# Reading an antibody interface on SdhE

A helical tyrosine, offering both a ring to pack against and a hydroxyl for hydrogen bonding, marks this site on the FAD assembly factor SdhE from Hyphomicrobiales. The binder is an antibody Fv. All structures and binding changes here are computed, not measured in a laboratory.

Target sequence: MTTLDADAVRRRKISFRAWHRGTREMDLIMGRFADAELASLDAAALDSFEALMEQPDPDLYKWVSGEAPVPPDVDAAFLARIRDFHANSGALRG

Starting antibody: VH: QVQLQQSGPELVKPGASVKISCKASGYSIDFSGISWVKQRPGEGPEWIGRIETFNGITSSTGKFKDKATLTADKSSNTAYIHLSSLTSEDSAVYFCARSEFLGPMDYWGQGTTLTVSS VL: DIQMTQSPASLSASVGEAVTITCRLSENISTWLAWYQQKQGKSPQLLVYRASNLAEGVPSRFSGSGSGTQFSLKINSLQPEDFGTYYCQHNYYVPWTFGGGTKLEIK

In silico complex, binder last:
């Protein structure tokens, strides 16, 4: 398996995980961000995205929405990128 | 057309509780948030809190945590604020406003005047 | 909590003049700031969101600007219907807070 093949597999797995969160809101928050941004993420950003998707969805929601502060062990800059995407795109607004 | 219609004015005694309603029309609150705002005469608005109606998650300013309870009824497209242990400091106009995920308070109810008088 | 300082507290101006209202924050809030207009006895109405986006139906004589800790609302060529009270408000994280307001009166 080449490095390009492994990268493509990794990104496809991230995309699948992002869309299969188990609630409509979390699917839209994570999945629409992945659809728009995943191809442009560098390796460090992919690491952050994967780590973020290991967190419980209720916590993720509160961090993205601003209802709770981001813990120090979570990549706040990457969360801000997700938050800015949704604010700029209007992806969740009806 | 989006509209938020609030219940009418309330005159209550100290120590009582009150429940103010905010009925939405022109959209479904199921995928939306509702904020509540307090405004005393001659003062600026003060954000009380918000309910995300899809999942029932609420947030509030700390001073209202034990004062105000936010709920929503998807079947009647109505949000509620329950205010307890009322004092004269709770006399104010209370507004509801639509506040979409990461969005501003873009549509407001007409306000409900609460008067707490002994 | 994010502290907000709005200035001036009151302002007198004539129809046709331009005015600027400012809002300062105790923390960097990026562009997560909105402006509202409130007429006496009425609900607030959204003018600007995300610092610089006009809400639907808001006349182009209104404009918002700023990022970080300092924001401005400018009203060009004041009209009779523009007199009232203006509030800035952040929705960066909970709790959301409003500025102290700017009462804009006819001169």

H: and L: mark heavy- and light-chain residues; unprefixed residues belong to SdhE. Numbering runs sequentially along each chain, without an antibody scheme.

Initially, H:Phe101 lies against Ile29, Tyr61, Val64, Ser65 and Leu92, while H:Glu52 hydrogen-bonds to Tyr61. Each mutant is compared with the parent sequence, the best design so far, and its mutations are kept only if it replaces that parent.

## 1. What does H:p.Ser59Leu/H:p.Leu102Arg/H:p.Gly103Asn do?

Result: Predicted affinity falls sharply. In the parent sequence, H:Ser59 touches Glu67, H:Leu102 meets Val64, Ser65 and Arg83, and H:Gly103 grazes Arg93. The mutant cannot be placed reliably. Arginine near Arg83 could cause repulsion, although any of these mutations may contribute.

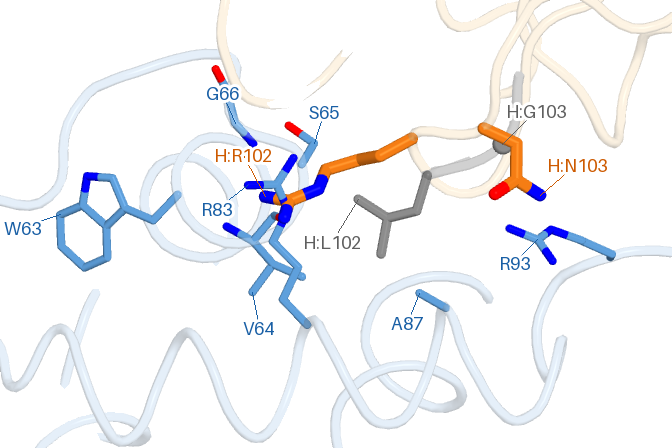
H:p.Leu102Arg/H:p.Gly103Asn overlaid on the parent pose near Val64, Arg83 and Arg93, with old side chains gray, new ones orange and target residues blue. These views use one predicted model apiece and draw its polar contacts as dashes; the text follows the consensus of the predictions, so the two can differ.

## 2. How does H:p.Ile57Arg/H:p.Ser59Arg fare?

Result: The mutant is predicted to bind far more weakly. The original CDR-H2 residues rest against Tyr61 and Glu67, respectively. Arginine could in principle pair with Glu67, but no dependable pose emerges. Perhaps two long, positive side chains are hard to accommodate so close together.

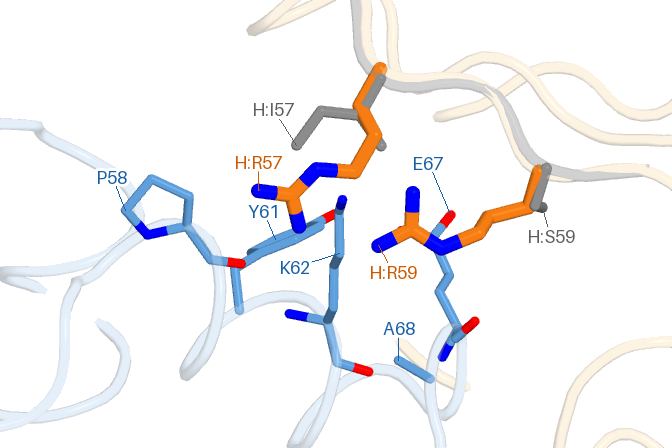
H:p.Ile57Arg/H:p.Ser59Arg laid onto the parent pose beside Tyr61, Lys62 and Glu67.

## 3. What follows from H:p.Phe54Tyr/H:p.Phe101Ile?

Result: Predicted affinity falls steeply. H:Phe54, which touches Glu25, gains a hydroxyl, while H:Phe101 loses its ring. The smaller, branched isoleucine may cover the patch around Ile29, Tyr61 and Val64 poorly, but the new contacts are uncertain and neither mutation is tested alone.

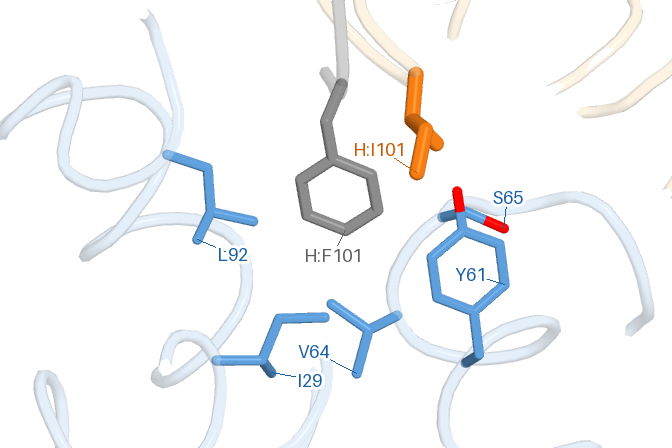
H:p.Phe101Ile superimposed on the parent pose among Ile29, Tyr61, Val64 and Leu92.

## 4. What happens with L:p.Tyr92Phe/L:p.Val94Ser?

Result: This mutant is predicted to bind more tightly and becomes the parent sequence. L:Phe92 keeps the backbone hydrogen bond to Arg83. L:Ser94, like the valine, bonds backbone to backbone with Gly66 and touches Glu67. Main-chain bonds can survive side-chain replacement, as they do here. L:Tyr93 gains contact with Pro69, but the largely unchanged contacts do not clearly explain the improvement.

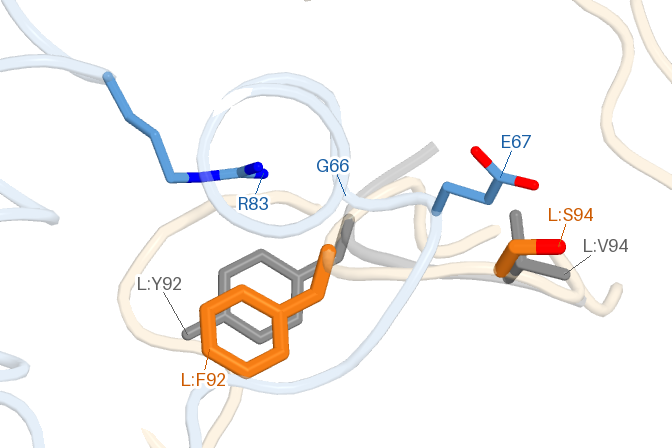
L:p.Tyr92Phe/L:p.Val94Ser with Gly66, Glu67 and Arg83.

## 5. How does H:p.Ser32Thr/H:p.Glu52Asp/H:p.Leu102Asn compare?

Result: Predicted affinity falls a long way. Beforehand, H:Ser32 has no consistent target contact, H:Glu52 only brushes Tyr61, and H:Leu102 lies against Ser65, Arg83 and Ala87. The mutant's placement is unresolved. Trading leucine for a polar amide plausibly sacrifices nonpolar packing, though the other mutations may matter too.

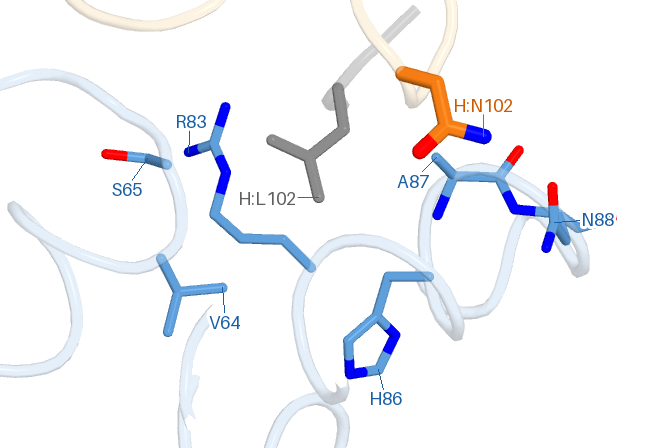
H:p.Leu102Asn overlaid on the parent pose near Ser65, Arg83 and Ala87.

## 6. What is the effect of H:p.Leu102Phe/L:p.Ser94Ile?

Result: The antibody is predicted to bind much more weakly. Phenylalanine may be too bulky for the leucine's place beside Arg83 and Ala87. Alternatively, isoleucine might disturb the backbone bond between L:Ser94 and Gly66, although similarly branched valine supported it. Without a reliable pose, both remain conjecture.

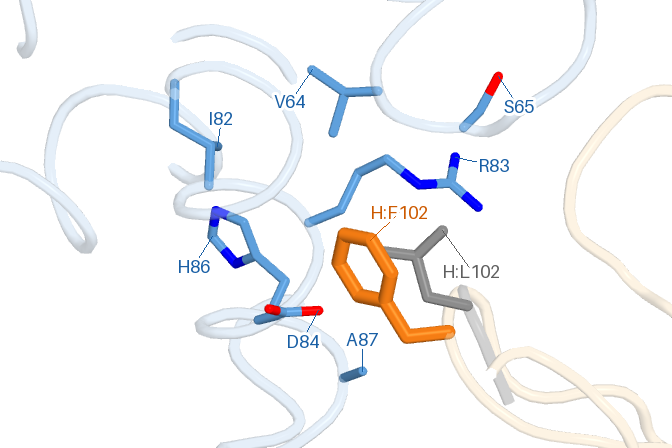
H:p.Leu102Phe set onto the parent pose beside Val64, Arg83 and Ala87.

## 7. What comes of H:p.Phe31Tyr/H:p.Phe54Leu/H:p.Phe101Tyr?

Result: There is a large fall in predicted affinity. In the parent sequence, H:Phe31 touches Arg24 and Arg93, H:Phe54 touches Glu25 and Leu92, and H:Phe101 covers the patch around Ile29 and Val64. Burying a hydroxyl on that mostly nonpolar patch could be costly, but the mutant yields no trustworthy structure to check.

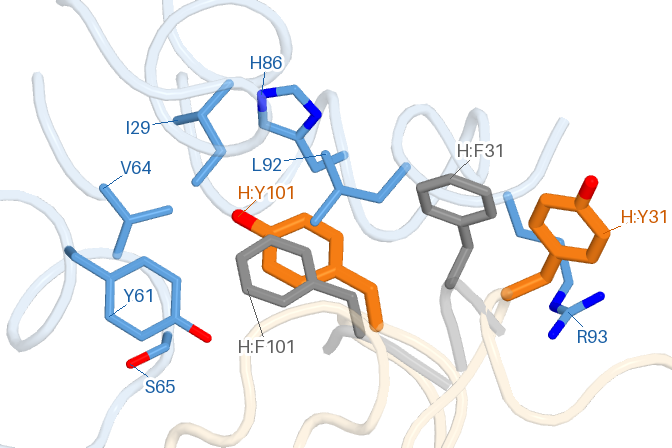
H:p.Phe31Tyr/H:p.Phe101Tyr laid onto the parent pose with Ile29, Tyr61, Leu92 and Arg93.

## 8. Does H:p.Asp30Thr/H:p.Ser59Met change the prediction?

Result: Predicted affinity falls markedly. H:Asp30 has no steady partner in the parent sequence, whereas H:Ser59 sits against Glu67. A long, nonpolar methionine may suit that acidic neighbour less well than a small hydroxyl does. The new contacts are uncertain, and an effect of the threonine cannot be excluded.

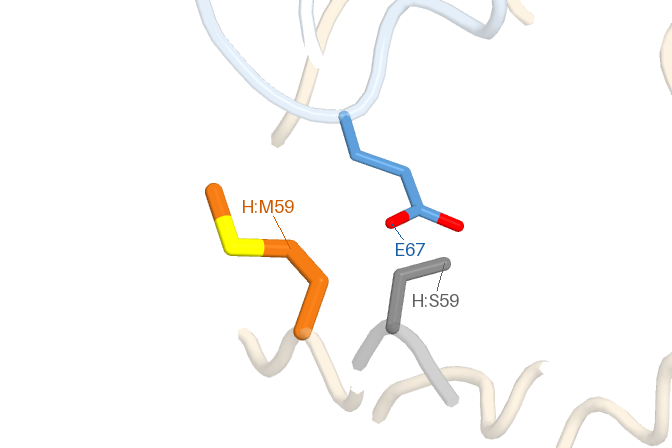
H:p.Ser59Met beside Glu67.

## 9. Where does H:p.Glu52Asp/H:p.Leu102Trp lead?

Result: The mutant is predicted to bind far more weakly. Aspartate shortens a side chain that only just reaches Tyr61, and tryptophan puts a double ring where leucine meets Ser65, Arg83 and Ala87. Lost reach or crowding could be responsible; the modelled arrangement is too uncertain to tell.

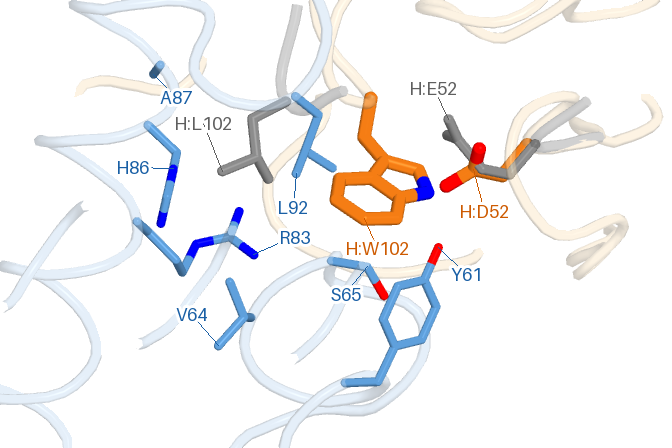
H:p.Glu52Asp/H:p.Leu102Trp overlaid on the parent pose near Tyr61, Arg83 and Ala87.

## 10. What does H:p.Asp30Leu/H:p.Phe54Lys do?

Result: Predicted affinity rises, and both mutations carry forward. H:Leu30, like the aspartate, has no steady contact. H:Lys54 still touches Glu25 but no longer Leu92, and sits near the similarly charged Arg24, hardly an obvious advantage.

The pose shifts, however. H:Arg50 gains a salt bridge with Glu67, and both it and H:Glu52 hydrogen-bond to Tyr61. These gains may outweigh the loss of the L:Arg50 salt bridge to Asp84 and of packing by H:Asn55 on Glu25 and H:Phe101 on His86.

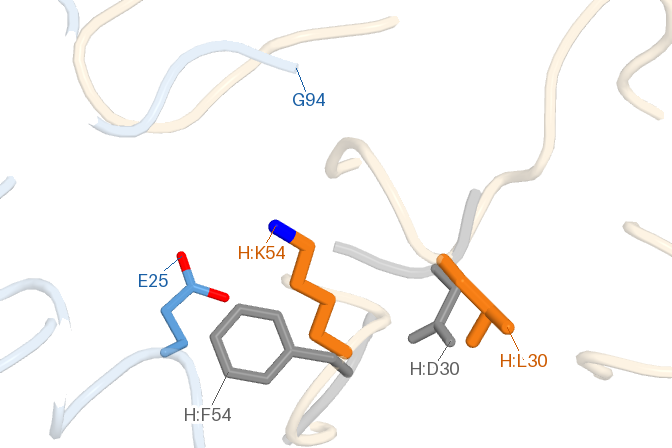
H:p.Asp30Leu/H:p.Phe54Lys near Glu25 and Gly94, with the previous binder laid onto the new pose.

## 11. How does H:p.Leu30Asp/H:p.Glu52Phe/L:p.Trp96Phe fare?

Result: It is predicted to bind more tightly and becomes the parent sequence. The restored H:Asp30 now forms a salt bridge with Arg24. H:Phe52 gives up the glutamate's hydrogen bond to Tyr61 but packs against Tyr61, Ser65 and Glu67, and removes a negative charge near Glu25. L:Phe96 still touches Gly66, losing the tryptophan's hydrogen bond there and its Glu67 contact.

Elsewhere, H:Phe31 gains Glu25, Leu28 and Ile29, while hydrogen bonds from H:Arg50 to Tyr61 and the H:Thr58 backbone to Lys62 disappear. Better charge matching and ring packing probably help, but no single mutation can be credited.

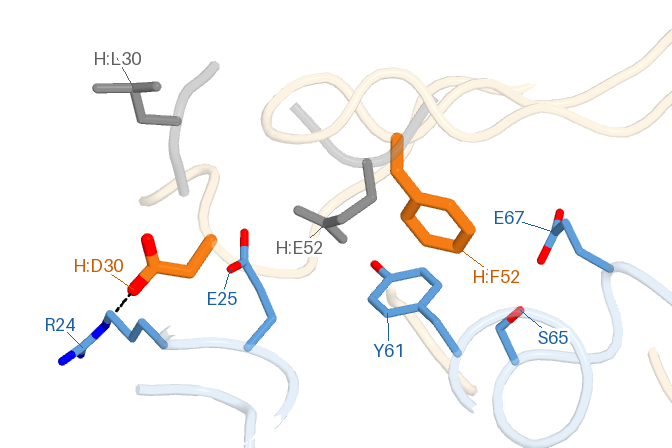
H:p.Leu30Asp/H:p.Glu52Phe with Arg24, Glu25, Tyr61, Ser65 and Glu67.

## 12. What happens with H:p.Arg50Leu/H:p.Ser59Leu/H:p.Phe101Tyr?

Result: Predicted affinity falls heavily. In the parent sequence, H:Arg50 bonds to the Ser65 backbone and pairs with Glu67, which also accepts a hydrogen bond from H:Ser59. Leucine side chains can do none of this, and tyrosine again brings a hydroxyl to the patch around Ile29. Each is a plausible cost, though no reliable pose is found.

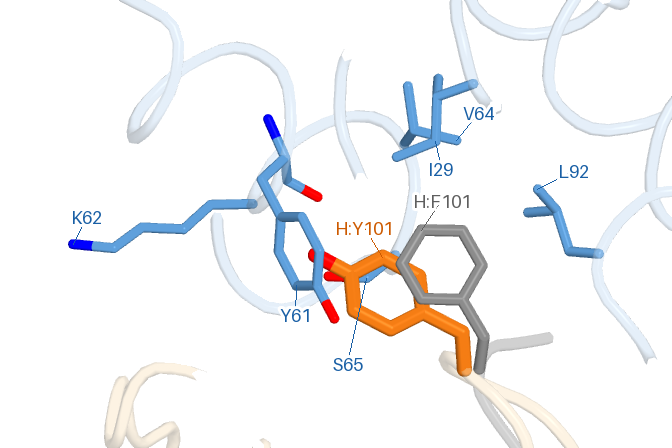
H:p.Phe101Tyr superimposed on the parent pose among Ile29, Tyr61, Val64 and Leu92.

## 13. What follows from H:p.Arg50Lys/H:p.Phe52Pro/L:p.Trp32Thr?

Result: This mutant is predicted to bind much more weakly. In a shifted pose, H:Lys50 pairs with Glu25 and bonds to Tyr61, replacing the arginine's links to Glu67 and Ser65. H:Pro52 retains only Tyr61, and L:Thr32 keeps Ala87 but loses Arg83. H:Phe31 leaves Glu25, Leu28 and Ile29 for Arg24. The new contacts apparently cannot make up for the lost aromatic packing.

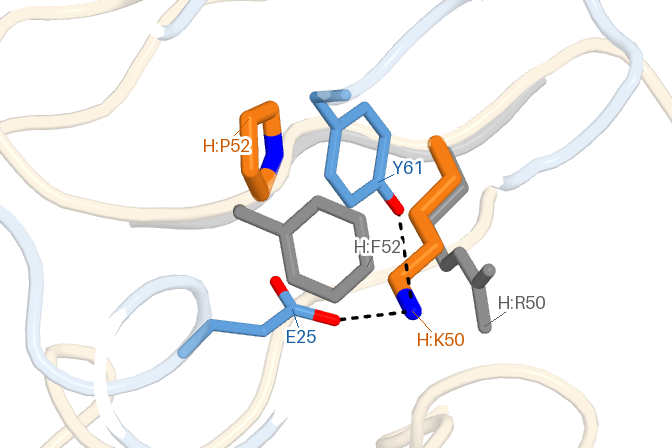
H:p.Arg50Lys/H:p.Phe52Pro near Glu25 and Tyr61, with the previous binder laid onto the new pose.

## 14. How does H:p.Phe52Ile/L:p.Tyr93Phe compare?

Result: Predicted affinity falls sharply. Isoleucine may not reproduce the flat contact of H:Phe52 across Tyr61, Ser65 and Glu67. L:Tyr93, which touches Gly66, also loses its hydroxyl. The mutant's position is uncertain, and the two effects cannot be separated.

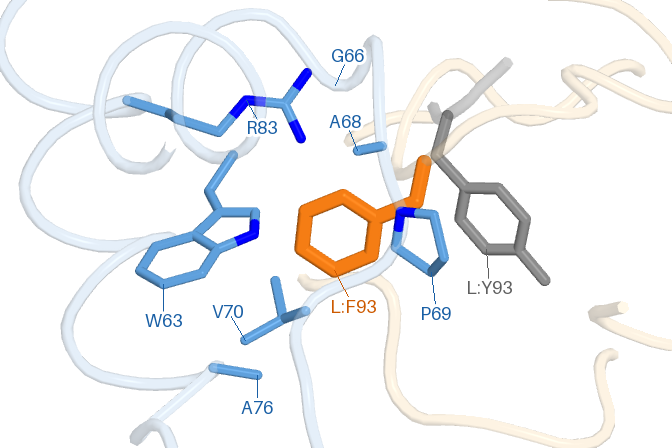
L:p.Tyr93Phe with Trp63, Gly66, Pro69 and Arg83.

## 15. What is the effect of H:p.Ile57Phe/L:p.Arg50Gln/L:p.Phe96Leu?

Result: The antibody is predicted to bind far more weakly. In the parent sequence, H:Ile57 meets Tyr61 and Lys62, L:Arg50 touches Ala87 and hydrogen-bonds to Asn88, and L:Phe96 rests on Gly66. A bulkier residue at the first site and shorter ones at the others could spoil the fit, but no dependable structure shows how.

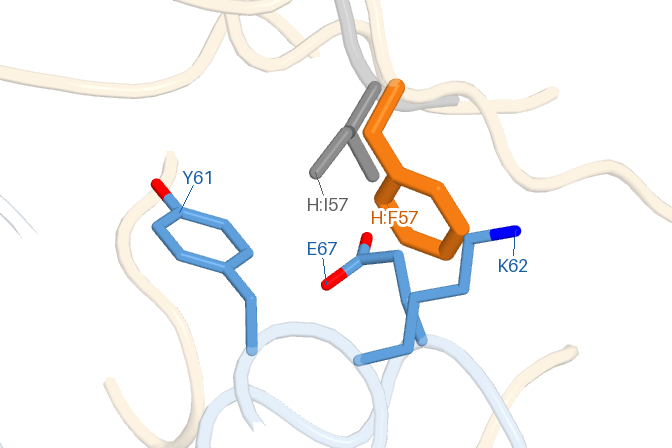
H:p.Ile57Phe overlaid on the parent pose beside Tyr61, Lys62 and Glu67.

## What does SdhE want from a binder?

The best design is mutant 11, predicted to bind far more tightly than the starting antibody. It carries H:p.Glu52Phe/H:p.Phe54Lys/L:p.Tyr92Phe/L:p.Val94Ser/L:p.Trp96Phe, and its interface is modelled with confidence.

Final antibody: VH: QVQLQQSGPELVKPGASVKISCKASGYSIDFSGISWVKQRPGEGPEWIGRIFTKNGITSSTGKFKDKATLTADKSSNTAYIHLSSLTSEDSAVYFCARSEFLGPMDYWGQGTTLTVSS VL: DIQMTQSPASLSASVGEAVTITCRLSENISTWLAWYQQKQGKSPQLLVYRASNLAEGVPSRFSGSGSGTQFSLKINSLQPEDFGTYYCQHNFYSPFTFGGGTKLEIK

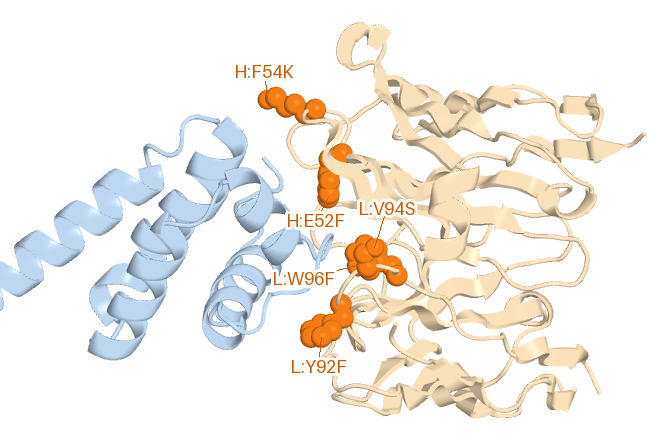
The whole final complex, with SdhE pale blue, the antibody pale orange and side chains that differ from the start as orange spheres.

Because mutations always come in groups, preferences at single positions are inferences. The predictions favor aromatic packing around Tyr61: H:Phe101 reaching Ile29, Val64 and Leu92, H:Phe31 extending to Leu28, and H:Phe52 spanning Ser65 and Glu67. Medium-sized aliphatic residues flank them, H:Ile57 beside Lys62 and H:Leu102 against Arg83, His86 and Ala87.

Around this core, they favor matched polar partners: H:Asp30 for Arg24, H:Arg50 and the small H:Ser59 for Glu67, and L:Arg50 for Asn88. The light chain adds the L:Trp32 ring against Arg83 and Ala87, and backbone bonds from L:Asn91 and L:Phe92 to Arg83 and from L:Ser94 to Gly66.

The predictions disfavor combinations that enlarge H:Ser59, replace H:Phe101 with isoleucine or tyrosine, exchange H:Phe52 for proline or isoleucine, or make H:Leu102 charged, polar or aromatic.